# Designing a minibinder against an IS200-like transposase domain

The target is a bacterial transposase IS200-like domain-containing protein.

Target sequence: MKVEYRKGRHVVNSLKVHLVFMTKSRRGLLDSDAHQRLRRAFEKVAGDFGATLAECDGKDDYMHLLLEYPATVPVAKLVNSLKGVGSRLLLRDREDLRGRCPKGLWSPSYFAASCGAPPLDVIRDYVLNQRTLAAQSGPTPPRLRGRGQPGVS

Starting binder sequence: MLTPREKKVAKVKKEMQKFAEKWRKKHPETKARIEEVNEDDKLTVDLIIEGPDGSRFQIVYDIN

Here is the predicted structure of the unmutated complex.
């Protein structure tokens, strides 16, 4: 029969947040396996806070998360645990990555958006700007050498 | 004149200000502010952008 879990009206106080974590120094470290390991770590942390990981995707140099979390949880604490546990569990199992990020997996910055979906260009601008700020030398721009040199000869 | 930490804060604020100016050019109805937050010996620099429709995002940089 129904149990009035409507007292879980604390769920009415659930909030949603989009988070973006970028790798330190713009290293393209996150392959498919790394994404899966990070997703599992993020799900574990979310569970510990009474939150739900609704989306988890990204590219080789960042992760994007959509979390639904209790309004009583400060986002900063959630982020600290997500980044810390994610880094620890990934690098424990991926020693190849550990040698490539001696100063840690994550950039010290993060992006958080609490209402609506953030525009993709906002996330992209954030990632590019913070990578430039955080990195002394960015990755070689992808197409500079192969930008279709038109048979210079 | 500036310590390395102070230089870091200034650089982060400058980059956040550039982002905010670019954002507000596209979205002049938004408000932006940059705050230094010091809690439990952790210093962050936070850029907060709020729209009139209730939309809000922030970029947080951990100086430590």
């Amino acid at each position: 029969m129904k149990v009035e879990y409507r007292k879980g009206r604390h769920v009415v106080n659930s909030l949603k947040v989009h988070l973006v974590f970028m790798t330190k120094s713009r290293r393209g470290l996150l392959d498919s396996d790394a994404h899966q390991r990070l997703r599992r770590a993020f799900e574990k942390v979310a569970g510990d806070f009474g939150a739900t990981l609704a989306e988890c995707d990204g590219k080789d140099d960042y992760m994007h998360l959509l979390l639904e979390y209790p309004a009583t949880v400060p986002v900063a604490k959630l982020v600290n645990s997500l980044k810390g546990v994610g880094s620890r569990l990934l690098l424990r199992d991926r020693e190849d990555l550990r040698g490539r990020c001696p100063k840690g997996l994550w950039s010290p910055s993060y992006f958080a958006a609490s209402c609506g979906a953030p525009p993709l260009d906002v996330i992209r601008d954030y990632v590019l700007n913070q990578r430039t700020l955080a990195a002394q030398s960015g990755p070689t721009p992808p197409r500079l050498r192969g930008r279709g040199q038109p048979g210079v000869s | 004149m500036l310590t390395p930490r102070e230089k870091k804060v200034a650089k982060v604020k400058k980059e956040m200000q550039k982002f905010a100016e670019k954002w507000r050019k596209k979205h002049p109805e938004t408000k932006a502010r940059i705050e230094e937050v010091n809690e439990d010996d952790k210093l962050t620099v936070d850029l907060i952008i709020e729209g009139p429709d209730g939309s809000r995002f922030q970029i947080v940089y951990d100086i430590n």

All structures and effects described here are computed predictions, and real binding may differ.

## The third strand and the helix beside it

The first design combines F57→G and V60→S in the binder's third strand and is predicted to impair binding severely. In the starting binder, our initial baseline, F57 lies against target F111, A113 and V122, while V60 rests on target Y110 and pairs with its backbone. The altered binder cannot be placed on the target with confidence. Lost hydrophobic surface and a more flexible strand are both plausible causes, and the two substitutions cannot be judged separately.

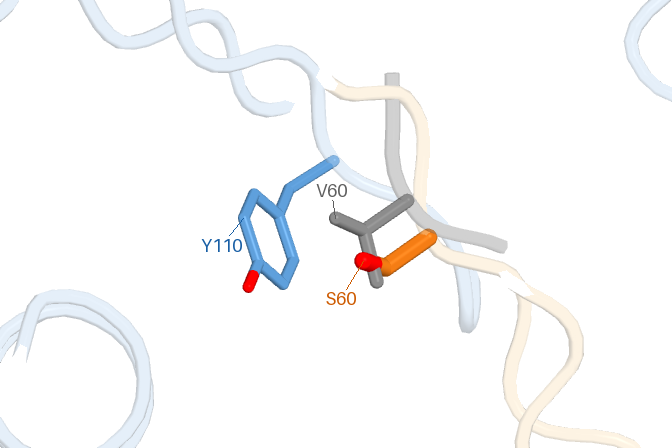
V60→S beside target Y110, with the old side chain in gray, the new one in orange and the target in blue. The close-ups each come from a single predicted structure, whose polar contacts are dashed; the text counts only contacts that most of the models share.

Pairing E15→D in the first helix with F57→V is expected to leave affinity about the same. The shorter D15 loses contact with target L133, and V57 keeps only target F111 among its former partners. Valine is hydrophobic and well suited to strands, which may be enough here. The baseline stays.

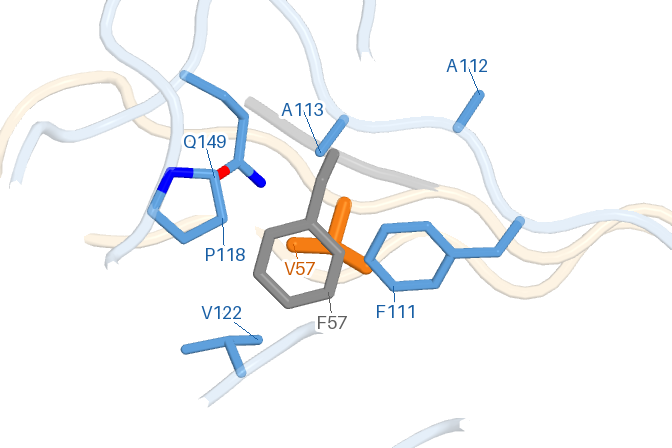
F57→V among target F111, A112, A113, P118, V122 and Q149.

D62→P, further along the third strand, is expected to reduce affinity sharply. D62 forms a backbone hydrogen bond with target P108. Proline still touches P108, but the bond disappears and the binder shifts, bringing its F19 against target V122. Proline has no amide hydrogen and restricts the backbone, so it probably disrupts the pairing of binder and target strands.

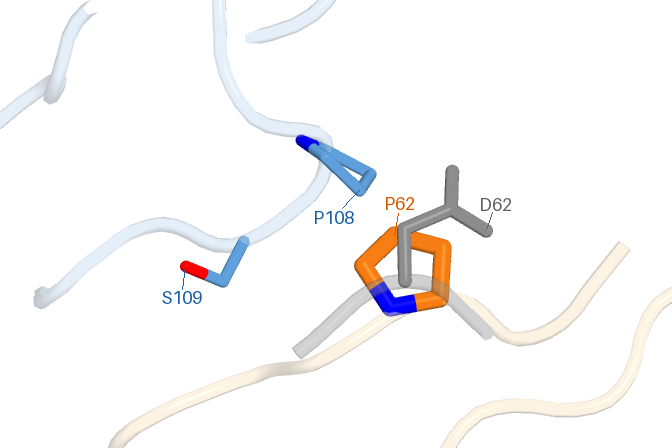
D62→P next to target P108 and S109.

Together, W23→H in the first helix and Q58→S in the third strand are predicted to improve binding greatly. W23 leans on target V122, whereas H23 only grazes it. S58 preserves the backbone hydrogen bond to target A112, and binder R56 gains a hydrogen bond, involving backbone, to target S114. Smaller side chains may let the strands settle together, though this design alone cannot say which substitution matters. Both enter the new baseline.

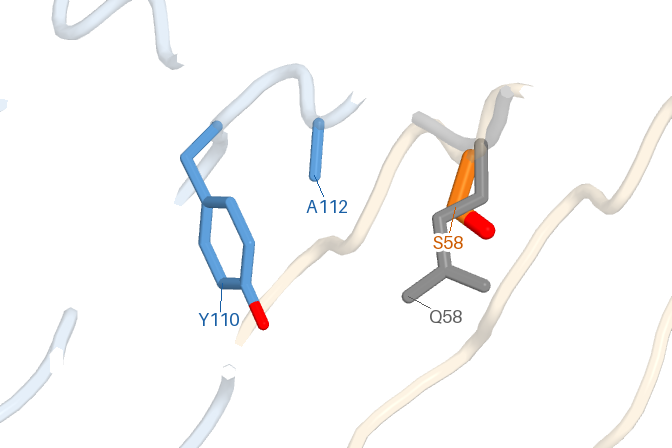
Q58→S with target Y110 and A112.

The next design carries K26→L in the first helix and Y61→R in the third strand, and is predicted to impair binding badly. K26 forms a salt bridge with target D125, which the uncharged leucine hardly reaches. R61 meets target P108 and S109 as the tyrosine does, but binder R56 loses its added bond to target S114. The missing charge pair, the missing aromatic ring or both could be responsible.

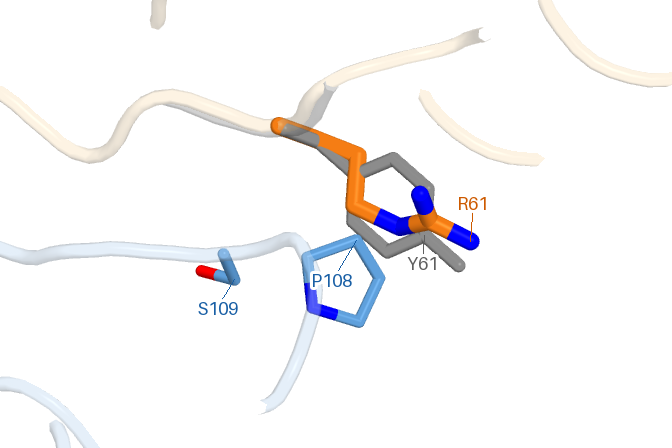
Y61→R alongside target P108 and S109.

## Around the target helix

F19→H, in the binder's first helix, is expected to reduce affinity greatly. F19 nestles against D125, Y126 and N129 on a target helix, while histidine keeps only a faint contact with Y126. A smaller, more polar ring probably covers this surface poorly.

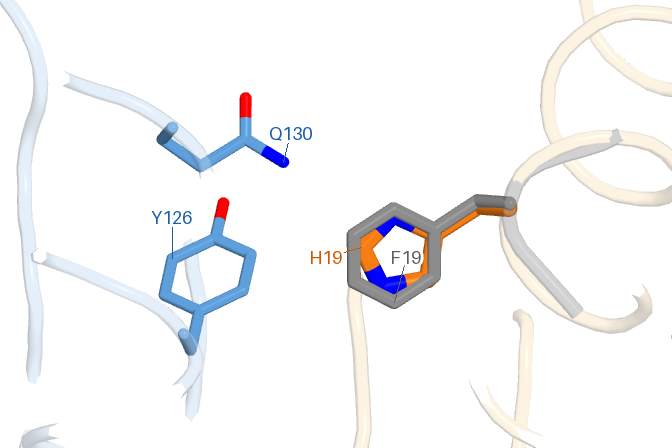
F19→H near target Y126 and Q130, with the old binder laid onto the new pose.

With F19→W and S58→A, the prediction is for strongly impaired binding. Tryptophan still lies against target D125, Y126 and N129, and A58 retains the backbone bond to target A112, so the contacts do not explain the result. One possibility is that the larger ring fits awkwardly between the helices.

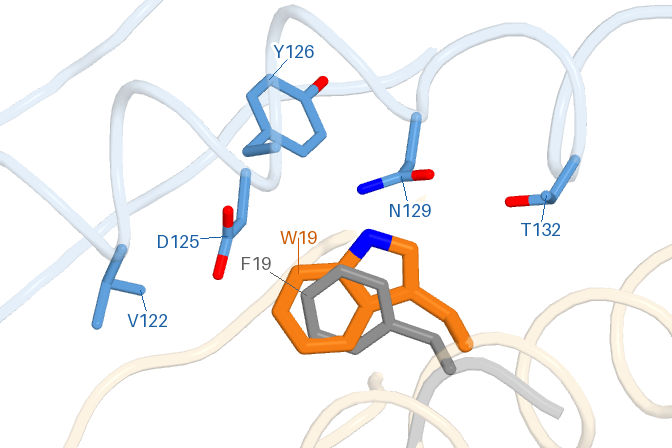
F19→W with target V122, D125, Y126, N129 and T132.

G51→R, in the second strand, is predicted to impair binding. The glycine has no lasting contact with the target, and arginine merely brushes target P119 and V122. A bulky, charged group gains little from these nonpolar neighbours and may also disturb the binder's own fold.

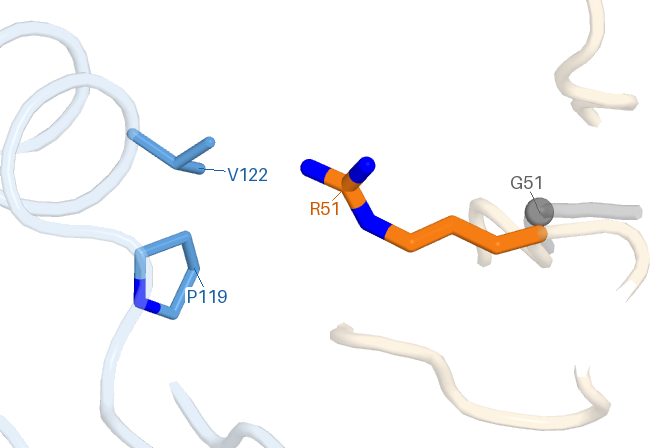
G51→R near target P119 and V122.

Combining F19→W with D62→P is expected to reduce affinity by a wide margin. W19 adds target V122 to the phenylalanine's partners, but P62 again lacks the backbone bond to target P108, and binder R56 loses its added bond to target S114. The wider reach of the ring apparently does not rescue the damaged strand pairing.

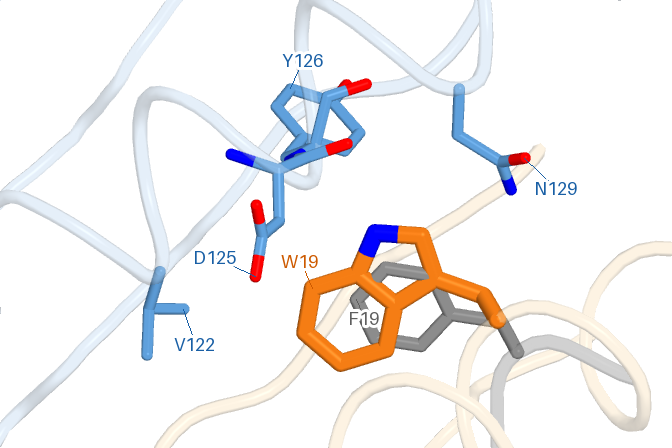
F19→W against target V122, D125, Y126 and N129.

E15→R, in the first helix, is expected to enhance affinity. Both side chains rest against target L133 and no new salt bridge appears, so the contacts offer no clear reason. Arginine's longer aliphatic stem may cover the leucine better, or the reversed charge may help. R15 joins H23 and S58 in the baseline.

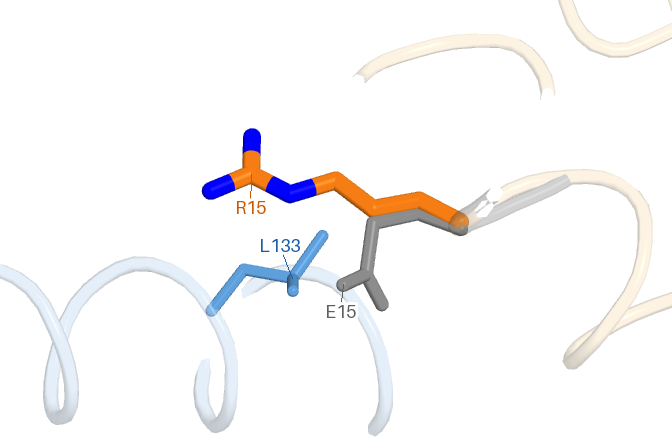
E15→R beside target L133.

F19→S is predicted to impair binding heavily. Serine makes a hydrogen bond to target N129 but gives up the ring's broad contact with target D125, Y126 and N129. As with histidine, a polar side chain seems a poor exchange for well-fitted nonpolar surface.

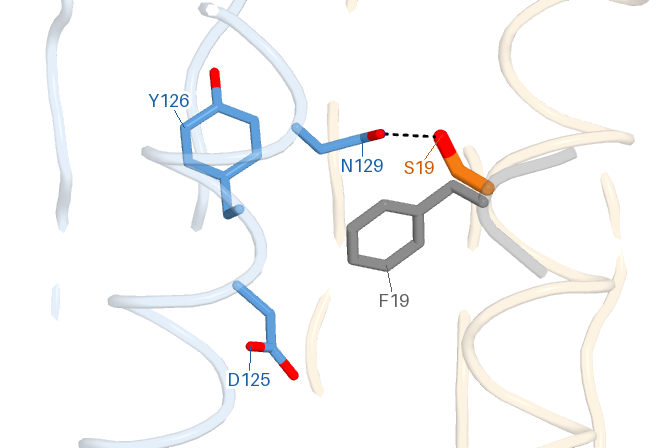
F19→S with target D125, Y126 and N129.

## Side chains along the paired strand

Two third-strand substitutions, I59→L and Y61→R, are together expected to reduce affinity steeply. L59 keeps the isoleucine's contact with target Y126 and adds target F111, while R61 stays against target P108 and S109. No lost contact accounts for the outcome. Both designs containing R61 fare poorly, which casts suspicion on it, but neither tests it alone, and leucine also favors strands less than isoleucine does.

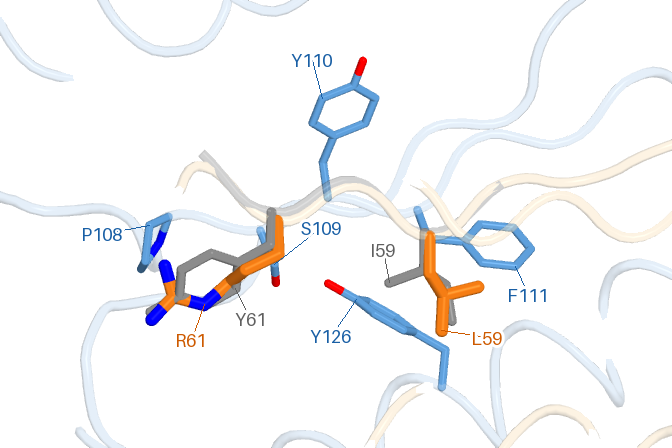
I59→L and Y61→R with target P108, S109, Y110, F111 and Y126.

K14→A in the first helix, together with S58→A, leaves predicted binding essentially unchanged, and neither is kept. Position 14 makes no sustained target contact in either form, and A58 maintains the backbone bond to target A112. Alanine's apparent harmlessness here suggests that tryptophan is the liability in the earlier pairing of F19→W with S58→A.

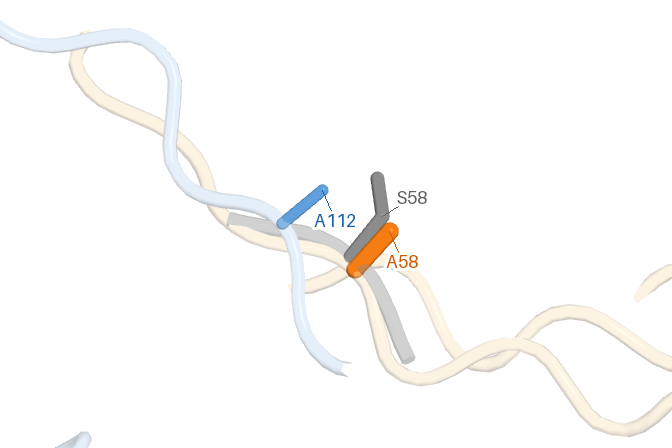
S58→A beside target A112.

A design with V9→I in the first helix and S58→Q is expected to have much the same affinity as the baseline, which stays in place. Neither residue at position 9 engages the target, and Q58 makes the usual bond to target A112. That bond uses only backbone atoms, which may explain why serine, alanine and glutamine all serve. Since restoring glutamine seems to cost little, W23→H is the likelier source of the earlier large gain, though it is not tested alone.

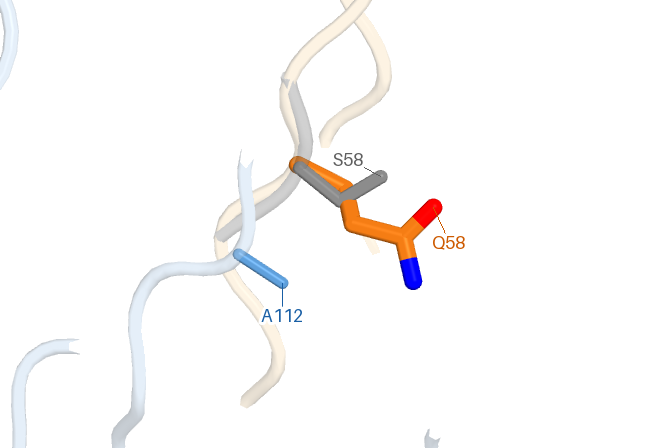
S58→Q beside target A112.

## The margins of the interface

H23→S, in the first helix, is predicted to impair binding severely. Histidine has only a glancing contact with target V122, and serine has no stable contact at all. So small a change hardly explains so large an effect. With tryptophan also appearing less favorable, an intermediate size may best position the binder's helix.

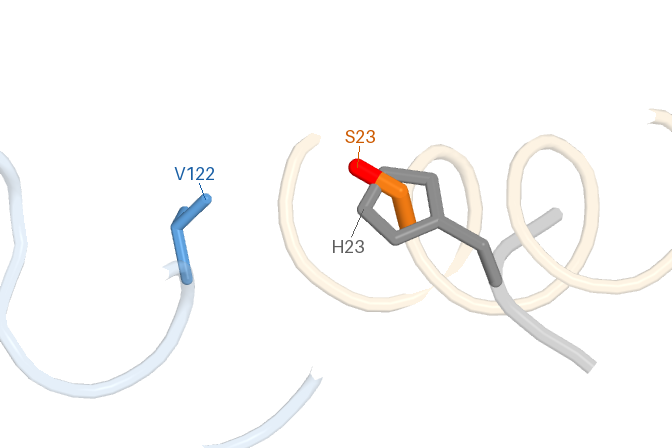
H23→S near target V122.

I49→V, in the second strand, is expected to make little difference to affinity and is not carried forward. Neither side chain holds a contact with the target, and the binder presumably tolerates this small trim of a branched hydrophobic residue.

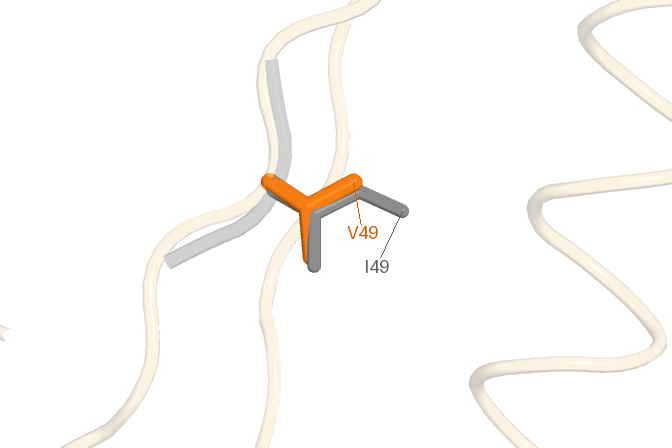
I49→V, with no target residue close enough to be drawn.

## The interface as a whole

The best design carries E15→R, W23→H and Q58→S. It is predicted to bind far better than the starting binder, and its interface is modelled with confidence.

Final binder sequence: MLTPREKKVAKVKKRMQKFAEKHRKKHPETKARIEEVNEDDKLTVDLIIEGPDGSRFSIVYDIN

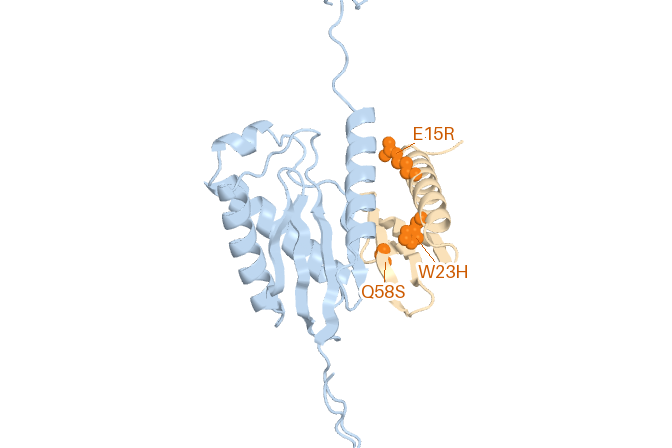
The final complex, with the target in pale blue, the binder in pale orange and side chains that differ from the start as orange spheres.

The predictions favor a binder that pairs a strand with the target's, using the backbone of R56, S58, V60 and D62 to hydrogen-bond with target S114, A112, Y110 and P108, respectively. Hydrophobic side chains at binder positions 57, 59 and 60, with tyrosine at 61, line this pairing, while position 58 accepts several residues.

On the binder's helix, they favor phenylalanine at 19 against target D125, Y126 and N129, arginine at 15 against target L133, and histidine at 23. The best model also has a salt bridge from binder K26 to target D125 and a hydrogen bond from binder K42 to target N80.

In the binder, the predictions argue against proline at 62, arginine at 51, serine at 23, and histidine, serine or probably tryptophan at 19. They also disfavor stripping 57 and 60 down together, and arginine at 61 combined with leucine at either 26 or 59.